A surface crowded with arginines and lysines poses a chemical problem: a binder has to cover the greasy patches between them without burying charges that have no partner. This site, built from strands and their flanking loops, belongs to an addiction module toxin of the RelE/StbE family from Pseudomonadota. Every structure and binding outcome here came from a computational prediction, and none was measured.

The target sequence: MAYSIQIKPSAQKDLLKLPPQNQTRLLDAIQTLSVNPRPSGIKKLQEHELYRLRVGDYRIIYAIQDQELLILVATIGHRKDVYRR

The starting design, a 93-residue minibinder: SEEERQARLLEMFFSTSARLLKEKYGAEVSFDAKLLESGMERKVFLDFVAGAKAKGITLKQLEDVLEEVFEELGDEDILDYIMILLMYFEDMQ

Modelled complex:
């Protein structure tokens, strides 16, 4: 029933650079995907179960692997900085 | 329909990206609009990344192009496509 959460190392690194309040908000939203992998307001980005969730000015791109009960958080970005890696 | 709007926006994303890569760096990178229309978006993203790398485009150059793509098109959904393209660019060796 609950999905496991994995965050790619690059997304972990980006998350850790953020102010603590924003880290907490994003981690809370990511943790909620464990029990609600397709919350209202998400957008399907590709035919292969890739989704985007907005949290304030942030965007979280994640994949759902239903057979493995796995959420993989692939990248996190602020709308002002998405074109900076 | 929203699906048709997203399809047109995604085509504009790739055509604008291709044009700016050529204008700024002389890199002729193409994409297959028929594959986009058929719903093969992942393949189109991956082929575009492979083409850019084959032309010697660096991450920094692609970032500069994609910032201009967003400025030119102005649609917030472009940010999603930018994130996907950069993710694939970094993941592909």
């Amino acid at each position: 029933m609950a999905y496991s959460i994995q965050i790619k190392p690059s997304a972990q690194k980006d998350l850790l650079k953020l102010p603590p309040q924003n880290q907490t908000r994003l981690l809370d939203a990511i943790q909620t995907l464990s029990v609600n992998p397709r919350p209202s307001g998400i957008k399907k980005l590709q035919e292969h179960e890739l989704y985007r969730l907005r949290v304030g000015d942030y965007r979280i791109i994640y994949a759902i692997q239903d057979q493995e009960l796995l959420i993989l958080v692939a990248t996190i970005g602020h709308r002002k900085d998405v074109y900076r890696r | 329909s929203e699906e048709e709007r997203q399809a047109r926006l995604l085509e504009m994303f790739f055509s604008t990206s291709a044009r700016l890569l050529k204008e700024k760096y002389g890199a002729e990178v193409s994409f297959d609009a028929k594959l986009l229309e058929s719903g093969m978006e992942r393949k189109v993203f991956l082929d575009f990344v492979a083409g850019a790398k084959a032309k010697g485009i660096t991450l920094k150059q692609l970032e500069d192009v994609l910032e201009e793509v967003f400025e030119e098109l102005g649609d917030e959904d472009i940010l999603d496509y930018i994130m996907i393209l950069l993710m694939y660019f970094e993941d592909m060796q």

The binder's fifth helix lay across the target's strands, while its third and fourth helices met the loops. A script chose the changes, and each trial was built on and compared with the current lead, initially the starting design.

The first trial, D80A, was predicted to weaken binding greatly. On the binder's fifth helix, Asp80 had formed salt bridges with the target's Lys43, Arg52 and Arg59 and rested against Leu45. Alanine offers that positive cluster no countercharge, which may be why the variant could not be placed reliably.

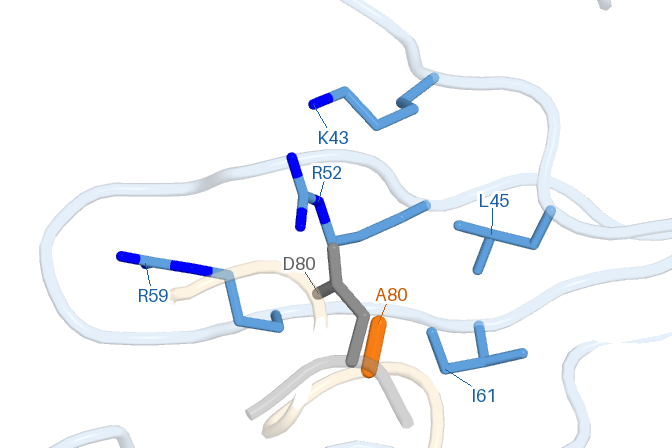
D80A beside target Lys43, Leu45, Arg52 and Arg59, with the old side chain gray, the new one orange and target residues blue. Here and below, any dashes link polar atoms that lie close in one sampled model; the text counts only contacts that most of the models share.

R42Y+D80E also weakened predicted binding sharply. Binder Arg42, on the third helix, had leaned on target Gln46, and the variant's position was too uncertain to read new contacts. Glutamate kept the charge at binder position 80, so its extra length may have been a poor fit, but the tyrosine could equally have been responsible.

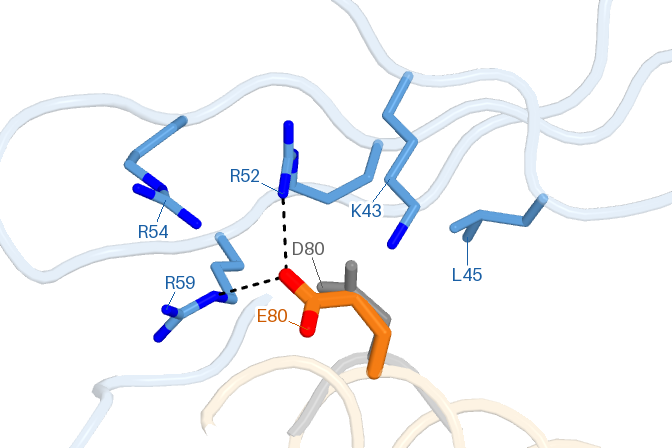
D80E among target Lys43, Arg52, Arg54 and Arg59.

With E41Y+E76W, binding was predicted to be far weaker. Binder Tyr41 removed a negative charge near target Glu47, made a backbone hydrogen bond to it and touched Gln46. On the fifth helix, Trp76 lay against target Arg59 and Arg79 but gave up Glu76's salt bridges to them. That loss was a plausible cause, though neither change was isolated.

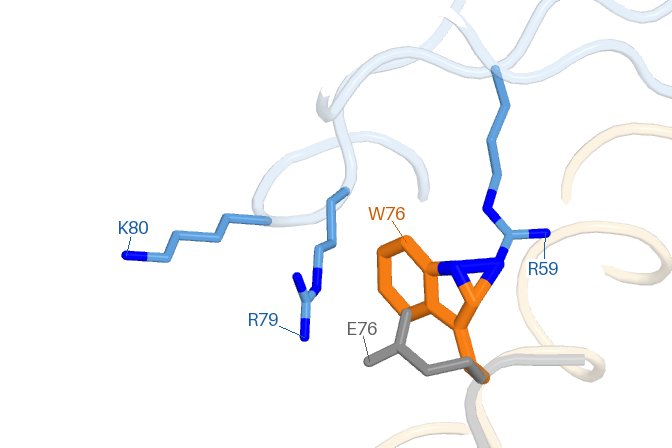
E76W with target Arg59, Arg79 and Lys80.

Next came Y88G, predicted to weaken binding severely. Tyr88, on the binder's fifth helix, had packed against and hydrogen-bonded to target Gln46, and no dependable arrangement emerged without it. Glycine both removes the side chain and tends to loosen helices, so either effect could have mattered.

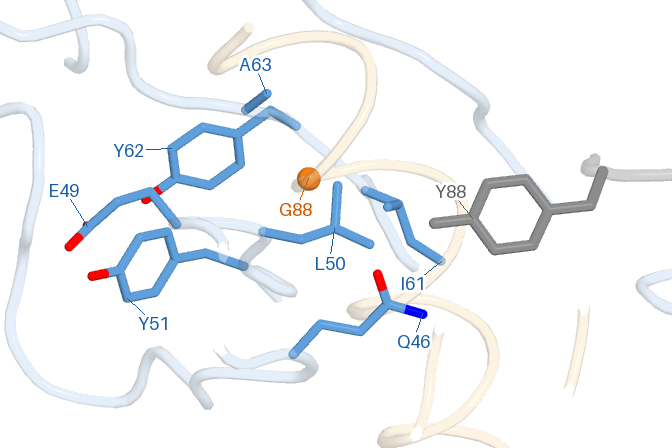
Y88G laid onto the earlier design's pose, near target Gln46, Leu50 and Ile61.

D80K brought another large drop in predicted binding. It put a positive charge where the binder's aspartate had paired with target Lys43, Arg52 and Arg59, and the docking became uncertain. Repulsion was likely, although the alanine result suggested that losing the acid was damaging enough.

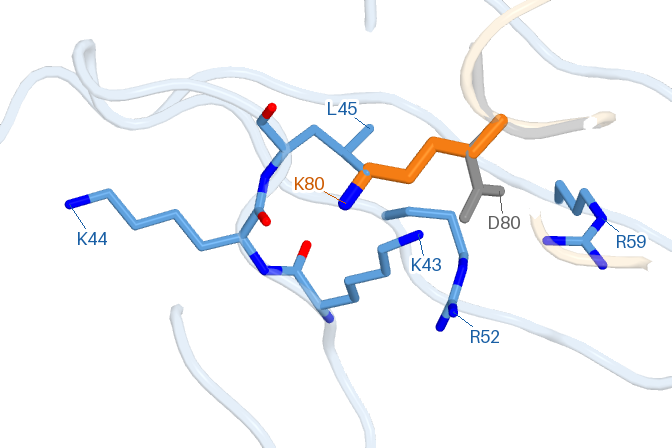
D80K overlaid on the earlier pose, with target Lys43, Arg52 and Arg59.

E76Y, made alone, was predicted to weaken binding a great deal. Binder Tyr76 kept the backbone hydrogen bond to target Arg59 and rested on Arg79, but the salt bridges vanished, and binder Ile84 lost touch with target Leu50. Together with the tryptophan variant, this suggested that an aromatic ring could not replace the charge here.

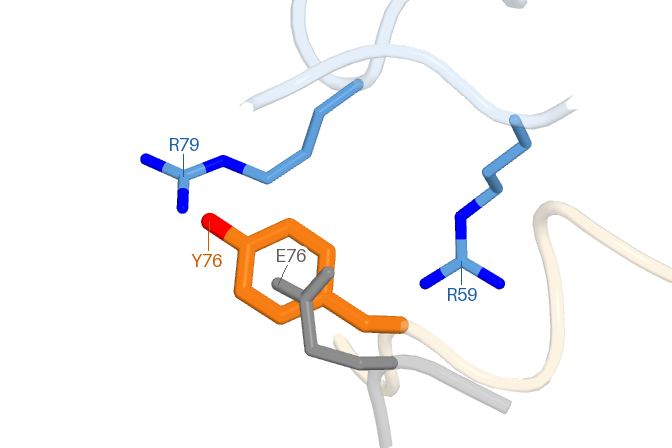
E76Y beside target Arg59 and Arg79.

E67G left predicted binding about the same. On the binder's fourth helix, Glu67 had packed against target Tyr83 and paired with Arg84, whereas glycine only grazed Tyr83. Binder Asp64 also lost its bridge to Arg84, while binder Leu79 gained contact with Tyr83. Salt bridges to this loop apparently mattered less, and the current lead stayed.

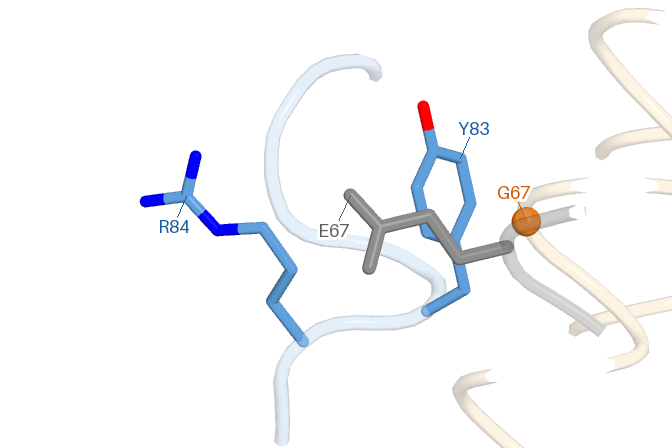
E67G near target Tyr83 and Arg84.

E41K was predicted to strengthen binding. Glu41, on the binder's third helix, had sat close to the like charge of target Glu47. Lysine instead nestled against target Gln46 and made a backbone hydrogen bond to Glu47, so relief of repulsion and a closer fit probably both helped. Tyrosine had made similar contacts, but any benefit may have been masked by E76W. The E41K variant became the current lead.

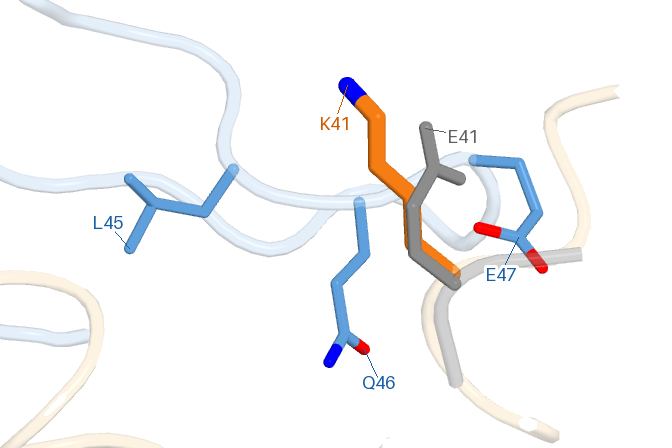
E41K with target Leu45, Gln46 and Glu47.

Adding K34E+F45Q strengthened predicted binding further. Binder position 34, on the second helix, had no lasting target contact before or after. On the third helix, Phe45 had only brushed target Gln46, while Gln45 hydrogen-bonded to it. Binder Met87 gained packing against target Ala74 and Thr75, and binder Tyr88 lost its packing against Gln46. A polar partner plausibly suited that glutamine, but the changes were not separated. Both joined the current lead.

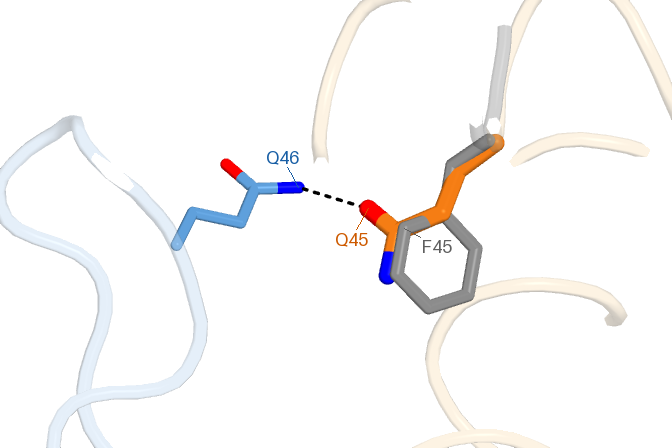
F45Q beside target Gln46.

K41R made little difference to predicted binding and was not kept. The binder's arginine retained the backbone hydrogen bond to target Glu47, trading contact with Gln46 for a hydrogen bond to the backbone of Leu45. Either long, positive side chain seemed to suit this loop.

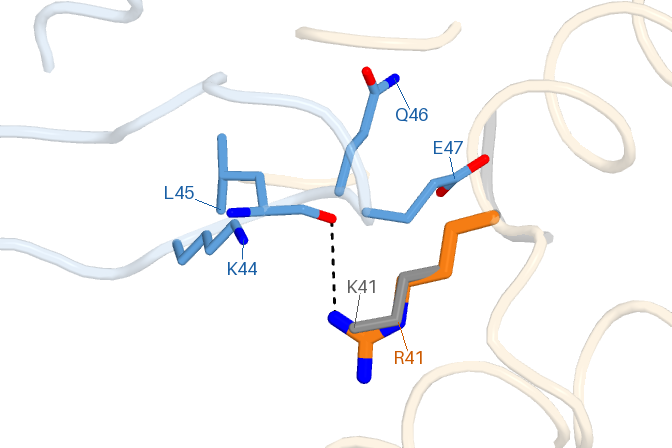
K41R alongside target Lys44, Leu45, Gln46 and Glu47.

The pair E67W+E90D was predicted to weaken binding. Binder Trp67 still lay against target Tyr83 but could not form a salt bridge with Arg84. On the fifth helix, the shorter Asp90 lost Glu90's packing and salt bridge with target Arg85, and binder Leu59 and Glu63 also lost packing along this loop. Since glycine had been tolerated at 67, the cost may have come from tryptophan's bulk, aspartate's short reach, or both.

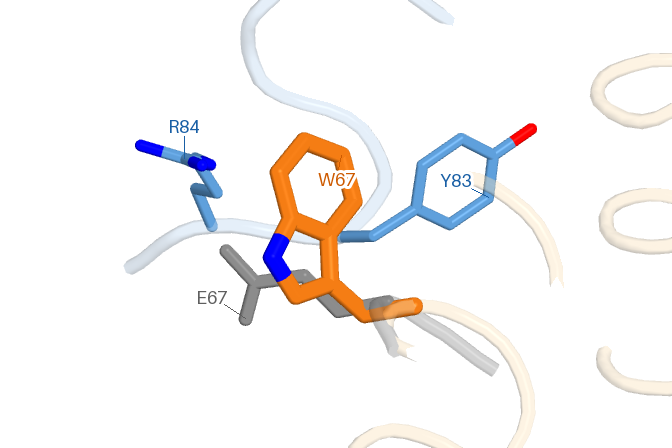
E67W with target Tyr83 and Arg84.

For M40N+E76Y, the prediction was much weaker binding. Met40, in a binder loop, had scarcely reached target Glu47, whereas binder Glu76 had paired with target Arg59 and Arg79. No trustworthy complex resulted. E76Y had already been costly alone and could account for this, leaving asparagine's effect unknown.

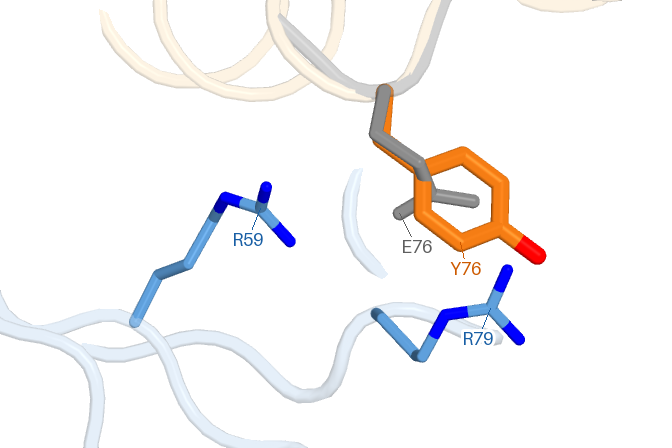
E76Y superimposed on the earlier pose, near target Arg59 and Arg79.

Predicted binding held steady with M87L. On the binder's fifth helix, methionine had covered target Ala74 and Thr75, while leucine reached only Ala74. Binder Lys41 also slipped off target Gln46. Another hydrophobic side chain appeared adequate, but the current lead kept methionine.

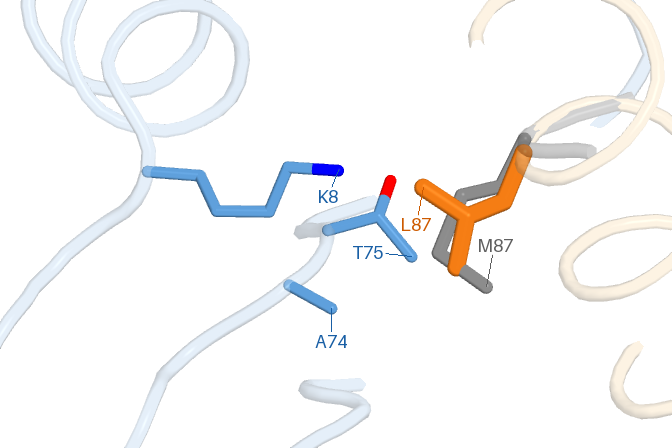
M87L among target Lys8, Ala74 and Thr75.

D77R+I84M, both on the fifth helix, was predicted to weaken binding drastically. Binder Asp77 had formed a salt bridge with target Lys43, while arginine found no stable partner. Binder Met84 kept isoleucine's contacts with target Leu45 and Leu50 and added Gln46, but hydrogen bonds from binder Gln6, Gln45 and Glu76 disappeared. Reversing a charge beside a lysine was the likelier culprit, though methionine could not be cleared.

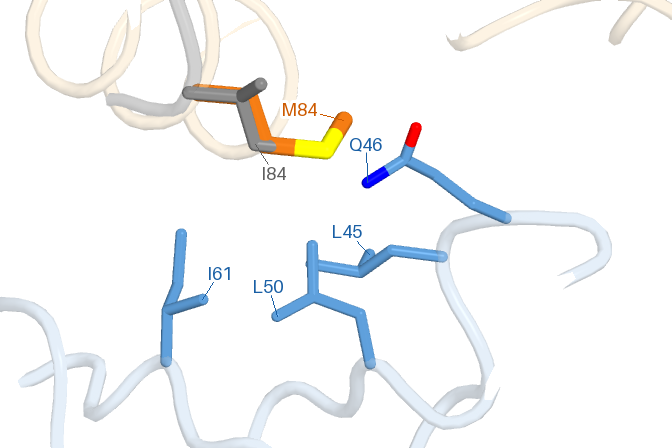
I84M with target Leu45, Gln46, Leu50 and Ile61.

L59M left modelled binding essentially unchanged and was not adopted. From the binder's fourth helix, either side chain rested against target Arg85, although binder Glu90 stopped packing against that arginine in the variant. The similar hydrophobic residues seemed interchangeable.

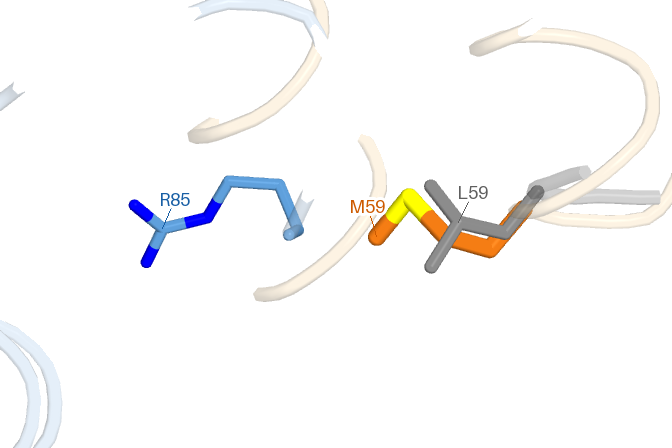
L59M beside target Arg85.

K41A+D80T was predicted to weaken binding heavily. It removed both the binder lysine that met target Gln46 and Glu47 and the aspartate facing target Lys43, Arg52 and Arg59, leaving no reliable placement. Earlier changes at binder position 80 pointed to the missing acid, though alanine may have added to the loss.

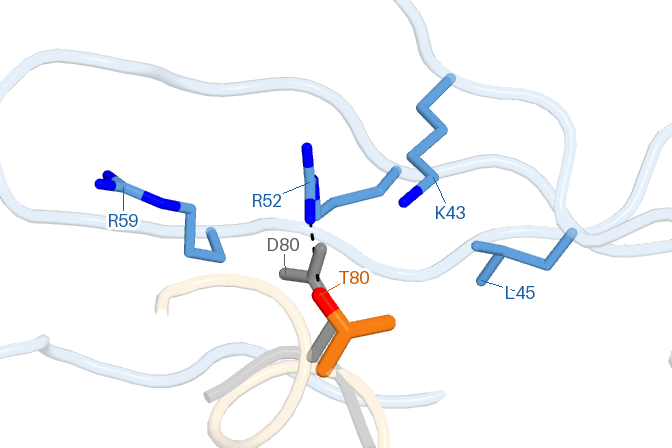
D80T among target Lys43, Leu45, Arg52 and Arg59.

The best design overall carried K34E+E41K+F45Q and was predicted to bind far more strongly than the start.

Its sequence: SEEERQARLLEMFFSTSARLLKEKYGAEVSFDAELLESGMKRKVQLDFVAGAKAKGITLKQLEDVLEEVFEELGDEDILDYIMILLMYFEDMQ

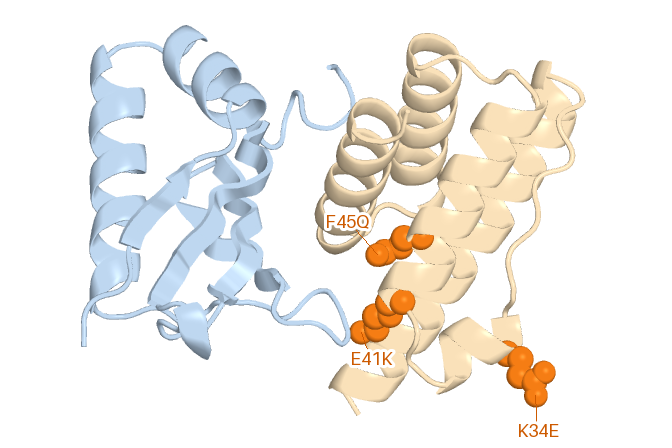
The final complex, with the target pale blue, the binder pale orange and the side chains changed by K34E+E41K+F45Q as orange spheres.

For this target, the predictions favored a helix that set acids against the positive cluster: binder Asp80 facing target Lys43, Arg52 and Arg59, binder Glu76 facing Arg59 and Arg79, and probably binder Asp77 facing Lys43. Beside them, the binder's hydrophobic Leu79, Ile82, Met83, Ile84, Leu86 and Met87 covered the strands and nearby loops, although most were never varied. At the target's Gln46 and Glu47, the favored binder residues were Tyr88, lysine or arginine at 41, and possibly glutamine at 45.

The fourth helix was more forgiving, accepting methionine at 59 or glycine at 67, while binder position 90 may need glutamate's reach to meet target Arg85. The predictions argued against neutralizing or reversing the charge at binder position 80, putting an aromatic ring at 76, stripping 88 down to glycine, or leaving an acid at 41 next to the target's Glu47.